# Side-chain changes in a nanobody against a DUF4258 protein

The target is a DUF4258 domain-containing protein from the Terrabacteria group.

Target sequence: MDIKQIRNKILTGEWVLSQHARKRAGQRCVKNFEIVIAIANGEILENYPEDQRGHSCLVLGYTKDGKALHAVCGFDPCGTLVIITVYFPEPPKWKDPKTRGKDV

Starting nanobody, numbered sequentially along the chain: DVQLVESGGGLVQAGGSLRLSCAASGFTIRGYLVYWGRQAPGKGREWVSYINGEGGIIAYASSVKGRFTISRDNAKNTLYLQMNNLKPEDTALYYCAKLNNDDDSRGISWGQGTQVTVSS

Folding the sequences together gives this model.
Amino acid sequence: MDIKQIRNKILTGEWVLSQHARKRAGQRCVKNFEIVIAIANGEILENYPEDQRGHSCLVLGYTKDGKALHAVCGFDPCGTLVIITVYFPEPPKWKDPKTRGKDV
Amino acid sequence: DVQLVESGGGLVQAGGSLRLSCAASGFTIRGYLVYWGRQAPGKGREWVSYINGEGGIIAYASSVKGRFTISRDNAKNTLYLQMNNLKPEDTALYYCAKLNNDDDSRGISWGQGTQVTVSS
Repeated sequence: MDIKQIRNKILTGEWVLSQHARKRAGQRCVKNFEIVIAIANGEILENYPEDQRGHSCLVLGYTKDGKALHAVCGFDPCGTLVIITVYFPEPPKWKDPKTRGKDV
Repeated sequence: DVQLVESGGGLVQAGGSLRLSCAASGFTIRGYLVYWGRQAPGKGREWVSYINGEGGIIAYASSVKGRFTISRDNAKNTLYLQMNNLKPEDTALYYCAKLNNDDDSRGISWGQGTQVTVSS
């Protein structure tokens, strides 16, 4: 997984939300443009090579208001960026935006 | 009716400079993520640089960092790209784009583009 490829896809419109990610974004009142902004300024925090959909990764980025956002990202077979889930990292799972807590 | 009109392209020798402009109408650029992309012959679209509506977040593709500078003039509703030390590989159609913040759209509004050709 390469953050340069992810950033290019998000900024050229070659991405979709999974059904799960759409539900999570709605529950948290996260707008699509906030997801785009966060991924565009984001970095890969973790890689998940054994994901069911192939390789996926966790991207940490920041919304327009500076709030940390986590997005799990992968590519479909056509090379489209798929946003698998989104959430705000919070205790106890996340001690801070980059560090998992003990009770994960 | 959102419209983005690029200008400032042309033929330039390697090492030269150009300044691109993108005049926006139908919206105020201050409130949106706006950016430059390019498409070279035989290649896919490539993101070049973006700036958010308040100018607080600016980023560049690694291939242009240190050579290109994005800016905007909110009073003129215009986005700029200053391109210095141009190289033949910078030859491309340059377009500006606006990220729509409409919830029912993942859409990007694109300009028609302005051609930049860098000769050696």

Every structure and every shift in binding described here is computed, and none has been measured.

## 1. Gly31 to Leu and Asp103 to Arg

Scoring Gly31 to Leu with Asp103 to Arg suggests poorer binding than the starting design. Originally, the binder's Gly31 in CDR1 grazes target Lys64, and its Asp103 in CDR3 forms a salt bridge with target Lys31. The mutant cannot be placed reliably on the target. Arginine could turn that attraction into repulsion, but either change may be responsible. The start remains the running best.

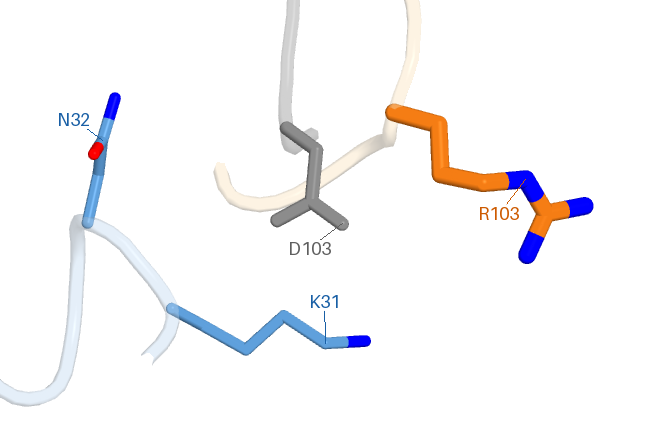
Asp103 to Arg near target Lys31 and Asn32, with the old side chain gray, the new one orange and target residues blue. These views use one predicted model apiece and draw its polar contacts as dashes; the text counts only contacts that most of the models share.

## 2. Asn100 to Asp

Changing the binder's Asn100 to Asp should leave binding about the same. Both side chains at this CDR3 position only brush target Phe33. They are similar in shape, and the added charge finds no evident partner. The change is not kept.

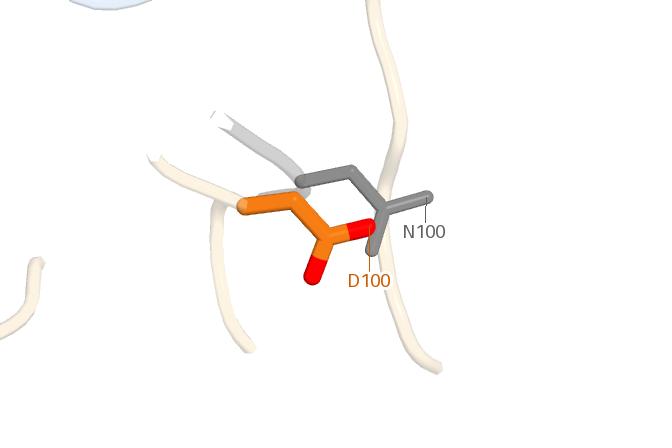
Asn100 to Asp, with no target residue near enough to draw.

## 3. Ile108 to Leu

The Ile108 to Leu change seems to hurt predicted binding. In CDR3, Ile108 rests against target Thr12, whereas the mutant's binding geometry is uncertain. Leucine has the same volume but branches farther from the backbone, so shape may matter here beyond hydrophobicity. Ile108 stays.

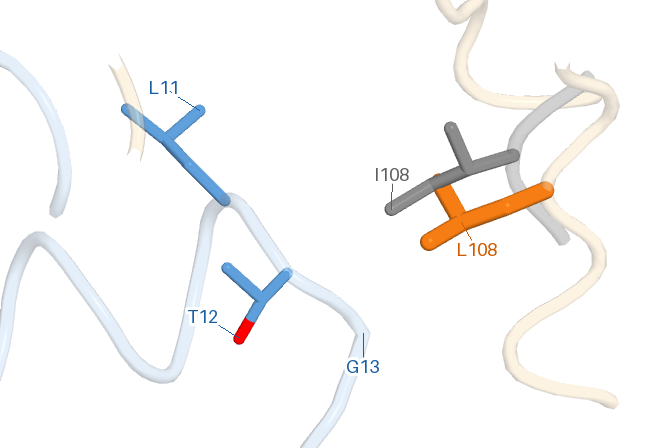
Ile108 to Leu beside target Leu11, Thr12 and Gly13.

## 4. Leu99 to Tyr and Arg106 to Trp

Relative to the running best, Leu99 to Tyr with Arg106 to Trp is predicted to weaken the association. Beforehand, these CDR3 residues both meet the target: Leu99 lies against its helix at Phe33 and Val36, and Arg106 against its strand at Trp15. No dependable arrangement emerges for the mutant. Two aromatic rings may be too much to accommodate, and neither is kept.

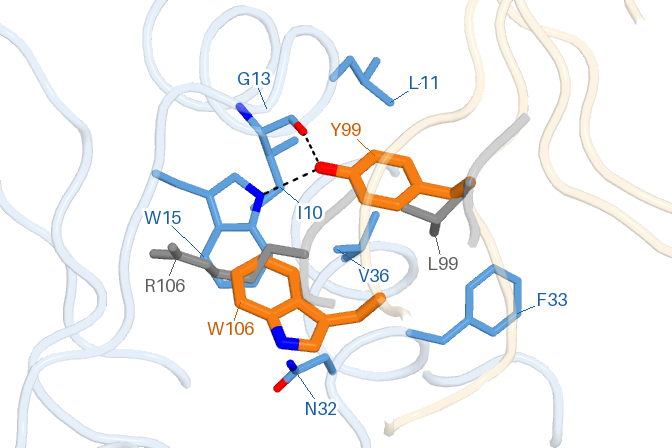
Leu99 to Tyr and Arg106 to Trp among target residues including Trp15, Phe33 and Val36.

## 5. Asn101 to Lys

Scoring Asn101 to Lys suggests better binding to the target. This CDR3 position contacts target Phe33 with either residue, and lysine also brings a positive charge close to target Lys64. Its longer hydrocarbon stem may cover the ring well enough to outweigh that repulsion. The mutant becomes the running best.

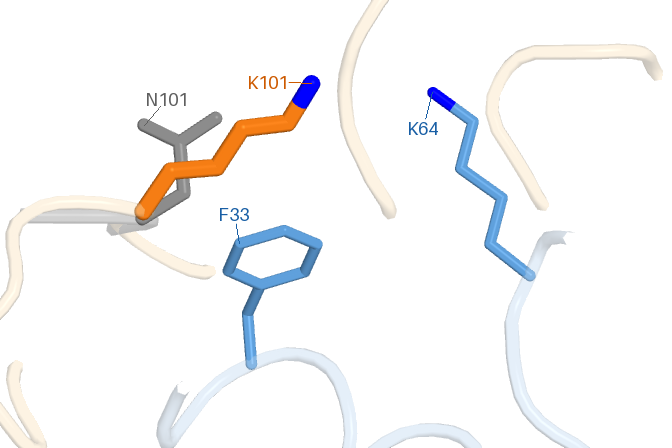
Asn101 to Lys with target Phe33 and Lys64.

## 6. Leu99 to Asp and Arg106 to Ile

Adding Leu99 to Asp and Arg106 to Ile to the binder should make binding much weaker. In the running best, Leu99 nestles among target Phe33, Val36 and Ile37, while the binder's Arg106 has no consistent partner. The mutant's placement is unreliable. Burying a carboxylate in a hydrophobic patch is a plausible cost, although the two effects cannot be separated. Both changes are dropped.

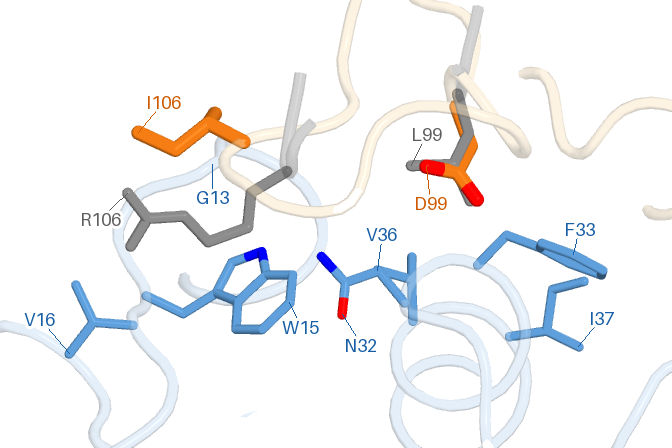
Leu99 to Asp and Arg106 to Ile near target Trp15, Phe33, Val36 and Ile37.

## 7. Ile108 to Val

The Ile108 to Val change seems to hurt modelled binding badly. Isoleucine leans on target Thr12, and with valine the complex has no trustworthy geometry. Losing one carbon may shorten the side chain's reach, but the contacts do not explain so large an effect. The binder keeps Ile108.

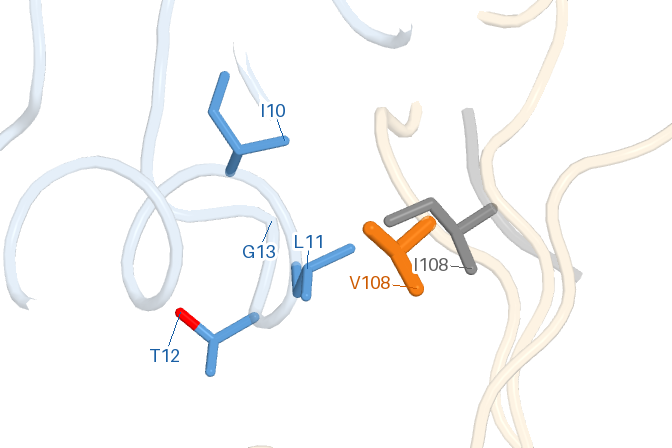
Ile108 to Val alongside target Ile10 through Gly13.

## 8. Tyr35 to Leu and Arg106 to Gly

Relative to the running best, Tyr35 to Leu with Arg106 to Gly is expected to strengthen the association greatly. Tyr35 in CDR1 lies against target Leu11 and hydrogen bonds to its backbone, whereas leucine makes only light contact. Where the binder's Arg106 has no steady partner, Gly106 skims target Trp15, Asn32, Phe33 and Val36. Elsewhere, the binder's Tyr50 loses its packing and hydrogen bond with target Ala40.

The gain thus comes despite lost hydrogen bonds. Removing bulk may let the surfaces settle together more easily, though neither change can be credited alone. Both join Lys101 in the running best.

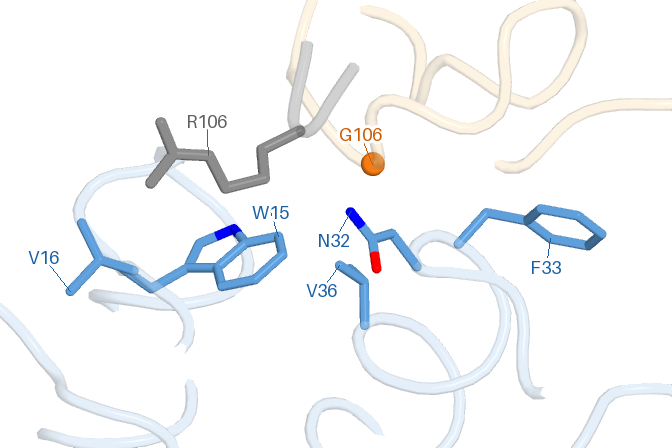
Arg106 to Gly facing target Trp15, Val16, Asn32, Phe33 and Val36.

## 9. Leu35 to Phe

Scoring Leu35 to Phe suggests far poorer binding. The ring presses more fully on target Leu11 than leucine does, and the binder's Tyr50 regains contact with target Ala40. These added contacts do not account for the loss. Perhaps a rigid ring fits this space poorly. Leu35 is retained.

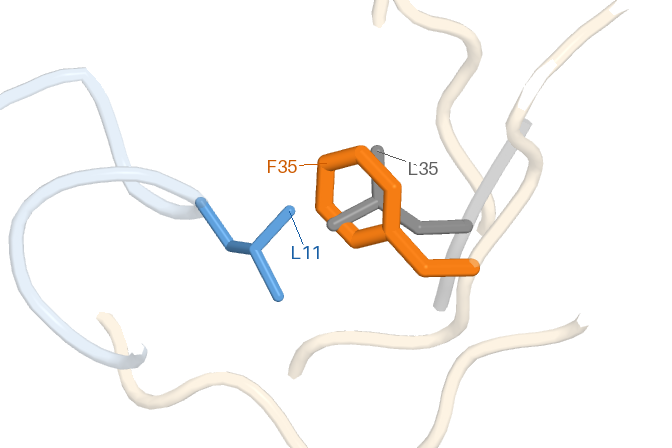
Leu35 to Phe next to target Leu11.

## 10. Ile108 to Thr

Changing the binder's Ile108 to Thr should make binding much weaker. Isoleucine now lightly touches target Leu11, Thr12 and Gly13, while threonine hydrogen bonds to the Leu11 backbone. The binder's Leu99 also loses target Phe33, and a backbone hydrogen bond to target Asn32 passes from binder Ser105 to Asp103. Taken with the leucine and valine mutants, this suggests that isoleucine's particular shape helps position CDR3. Threonine is not adopted.

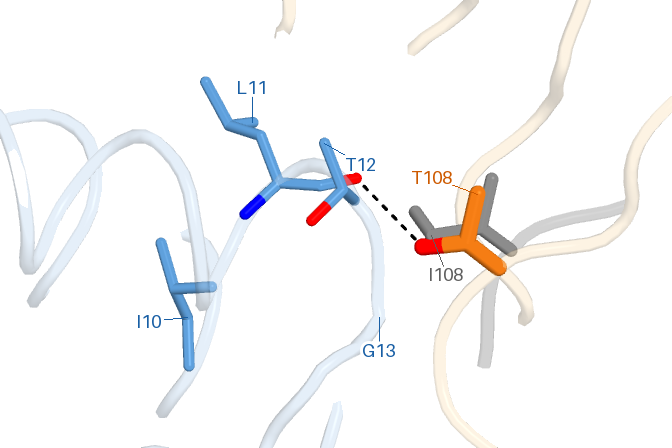
Ile108 to Thr beside target Ile10, Leu11, Thr12 and Gly13.

## 11. Lys101 to Glu

The Lys101 to Glu change seems to help predicted binding. Glutamate preserves the contact with target Phe33 and replaces the like-charge approach to target Lys64 with a salt bridge. The binder's Tyr50 also returns to target Ala40.

Both lysine and glutamate are longer than the original asparagine, so a reasonable inference is that length serves the ring contact and negative charge adds a further benefit. Glu101 enters the running best alongside Leu35 and Gly106.

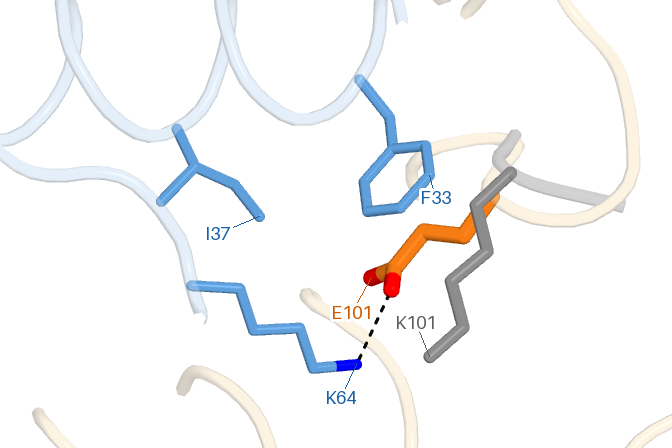
Lys101 to Glu with target Phe33, Ile37 and Lys64.

## 12. Gly31 to Ser

Relative to the running best, Gly31 to Ser leaves the computed association essentially unaltered. Either residue hydrogen bonds to target Lys64 through its own backbone, which probably explains why a small side chain matters so little. Gly31 stays.

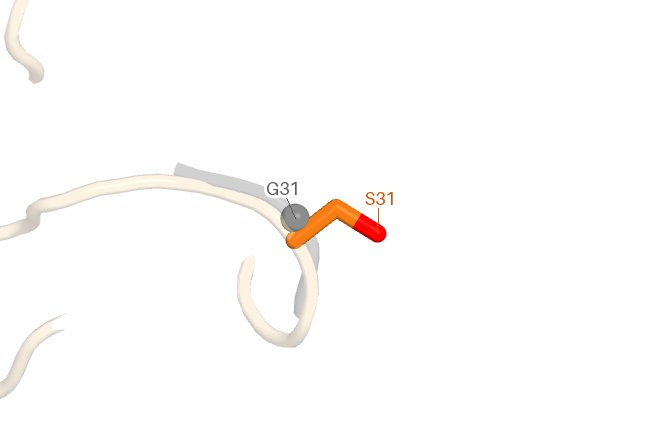
Gly31 to Ser, with no target residue within drawing range.

## 13. Leu99 to Tyr

Scoring Leu99 to Tyr on its own suggests far poorer binding. Leucine contacts target Phe33, Val36 and Ile37. Tyrosine gives up Ile37, reaches target Leu11, and hydrogen bonds to target Trp15 and the backbones of Ile10 and Gly13.

Although the binder's Leu33 gains contact with target Phe33, its Gly31, Tyr50 and Ser105 lose their links to target Lys64, Ala40 and Asn32, respectively. The larger residue appears to make local bonds at the expense of the wider fit. Leu99 remains.

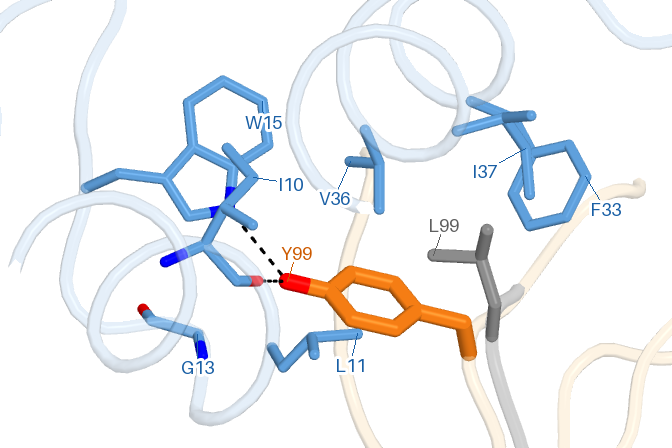
Leu99 to Tyr amid target Ile10, Leu11, Gly13, Trp15, Phe33, Val36 and Ile37.

## 14. Asn100 to Ile

Changing the binder's Asn100 to Ile should make little difference to binding. Isoleucine, like asparagine, only grazes target Phe33, and the backbone hydrogen bond from binder Ser105 to target Asn32 disappears without apparent cost. Position 100 looks peripheral, and the running best is unchanged.

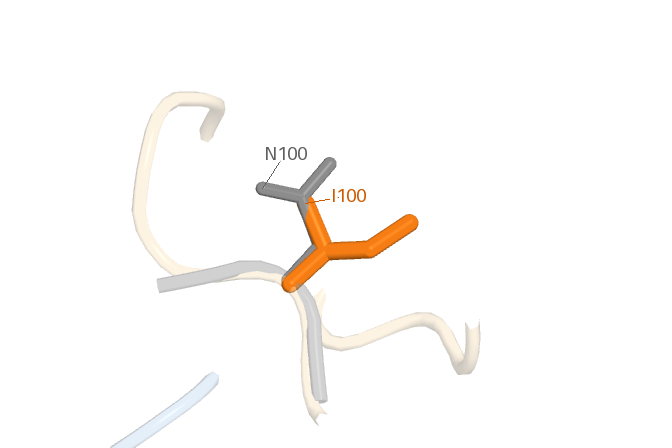
Asn100 to Ile, with no target residue close enough to show.

## 15. Tyr50 to Arg and Gly106 to Glu

Together, the Tyr50 to Arg and Gly106 to Glu changes seem to hurt predicted binding severely. In CDR2, Arg50 keeps tyrosine's contacts with target Leu11 and Ala40 and hydrogen bonds to the Ala40 backbone, but sits near the like charge of target Arg7. Of glycine's light contacts, Glu106 retains only target Asn32. The binder's Ser105 loses its bond to that residue, while its Ile108 settles against target Thr12.

Repulsion at position 50, crowding at 106, or both could explain the result. Neither change is carried forward.

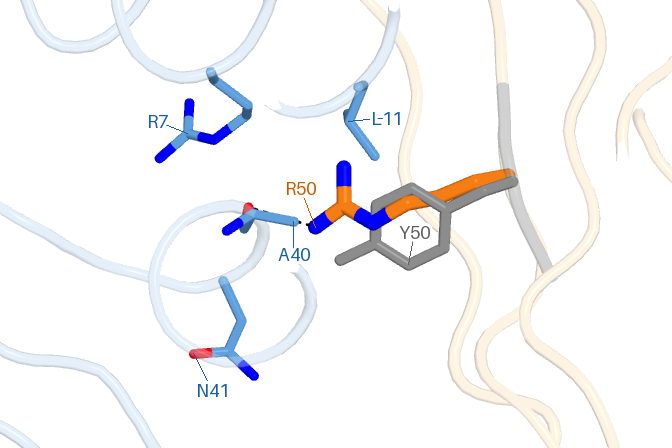
Tyr50 to Arg near target Arg7, Leu11, Ala40 and Asn41.

## 16. Tyr50 to Trp

Relative to the running best, Tyr50 to Trp is predicted to weaken the association sharply. Tryptophan still meets target Leu11 and Ala40 and extends to Asn41, so the contacts offer no clear explanation. The double ring may be too broad to sit comfortably against these helical residues. Tyr50 is kept.

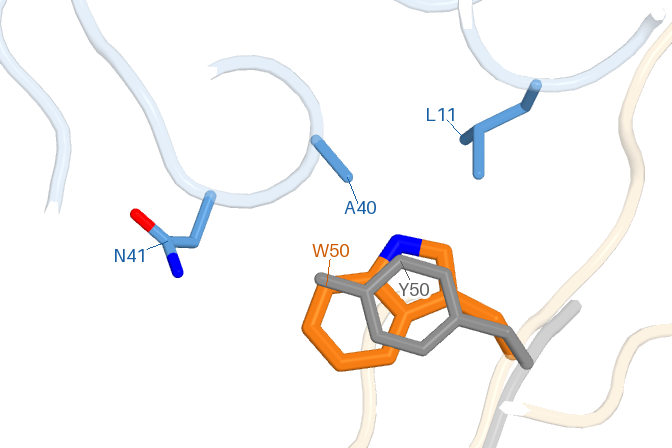
Tyr50 to Trp with target Leu11, Ala40 and Asn41.

## 17. Tyr50 to Asp and Leu99 to Met

Scoring Tyr50 to Asp with Leu99 to Met suggests much poorer binding. The binder's Asp50 keeps target Leu11 but loses Ala40, and its Met99 keeps target Phe33 and Val36 but loses Ile37. Binder Glu101 gains packing against target Lys64. Each change reduces hydrophobic coverage, so either could contribute, and both are set aside.

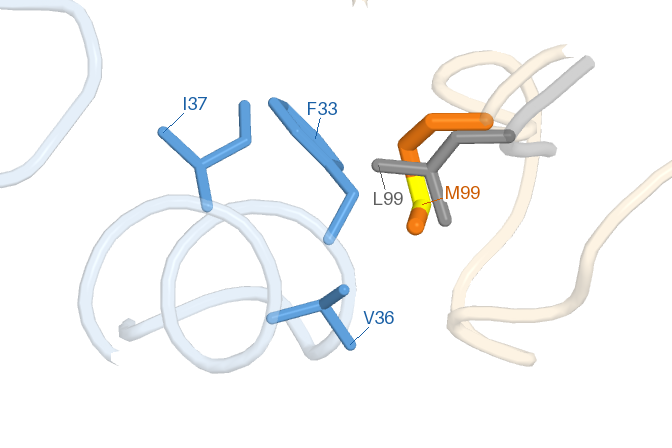
Leu99 to Met against target Phe33, Val36 and Ile37.

## 18. Ile29 to Val and Leu35 to Tyr

Adding Ile29 to Val and Leu35 to Tyr to the binder should make binding weaker. Position 29 in CDR1 has no lasting target contact with either residue. Tyr35 lies against target Leu11, as leucine now does, and restores the hydrogen bond to its backbone. Binder Glu101, Asp104 and Ile108 gain packing with target Lys64, Lys31 and Thr12, respectively.

The extra contacts leave the decline unexplained. A penalty for a ring at position 35 would agree with the phenylalanine mutant, but an indirect effect of Val29 cannot be excluded. Neither change is kept.

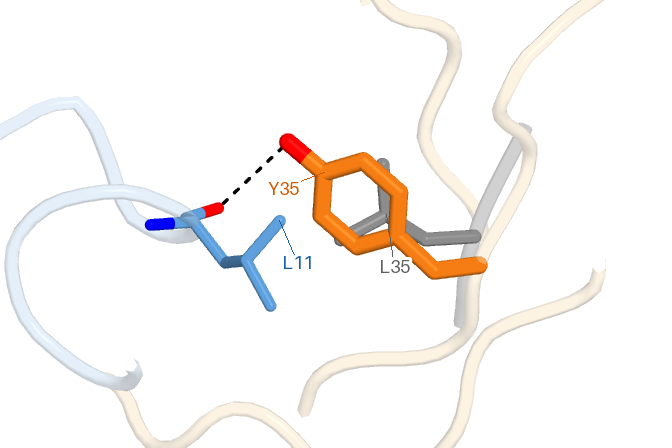
Leu35 to Tyr beside target Leu11.

## The resulting design

The best design overall is mutant 11, which differs from the start by Tyr35 to Leu, Asn101 to Glu and Arg106 to Gly. It is predicted to bind far better than the start, and its interface is modelled with confidence.

Final sequence: DVQLVESGGGLVQAGGSLRLSCAASGFTIRGYLVLWGRQAPGKGREWVSYINGEGGIIAYASSVKGRFTISRDNAKNTLYLQMNNLKPEDTALYYCAKLNEDDDSGGISWGQGTQVTVSS

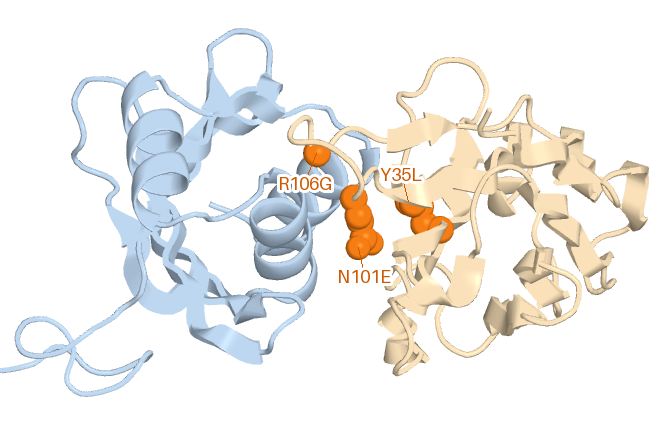
The whole final complex, with the target pale blue, the binder pale orange and side chains that differ from the start as orange spheres.

## What this target wants from a binder

The predictions favor closely fitted hydrophobic side chains against the target's helices. The binder's Leu99 covers target Phe33, Val36 and Ile37, its Leu35 meets target Leu11, and its Tyr50 spans target Leu11 and Ala40. Two framework residues, never varied here, extend this surface: Trp47 against target Arg7, Asn8 and Leu11, and Trp110 against target Thr12.

Acidic binder residues pair with the target's loop lysines. Glutamate is the preferred residue tried at 101, where it reaches both target Phe33 and Lys64, and binder Asp104 forms a salt bridge with target Lys31. The binder's backbone adds hydrogen bonds from Gly31 to target Lys64 and from Asp104 and Ser105 to target Asn32.

The predictions also favor isoleucine at binder position 108 and glycine at 106, although the evidence for glycine comes only from paired changes. Position 100 tolerates aspartate or isoleucine, and position 31 tolerates serine.

They argue against aromatic rings at 35, tyrosine at 99, tryptophan at 50 and even close relatives of isoleucine at 108. Charged residues at 50 or 99 and arginine at 103 are also suspect, though none is tested alone. On this surface, an extra hydrogen bond or contact is not expected to make up for a side chain of unsuitable shape.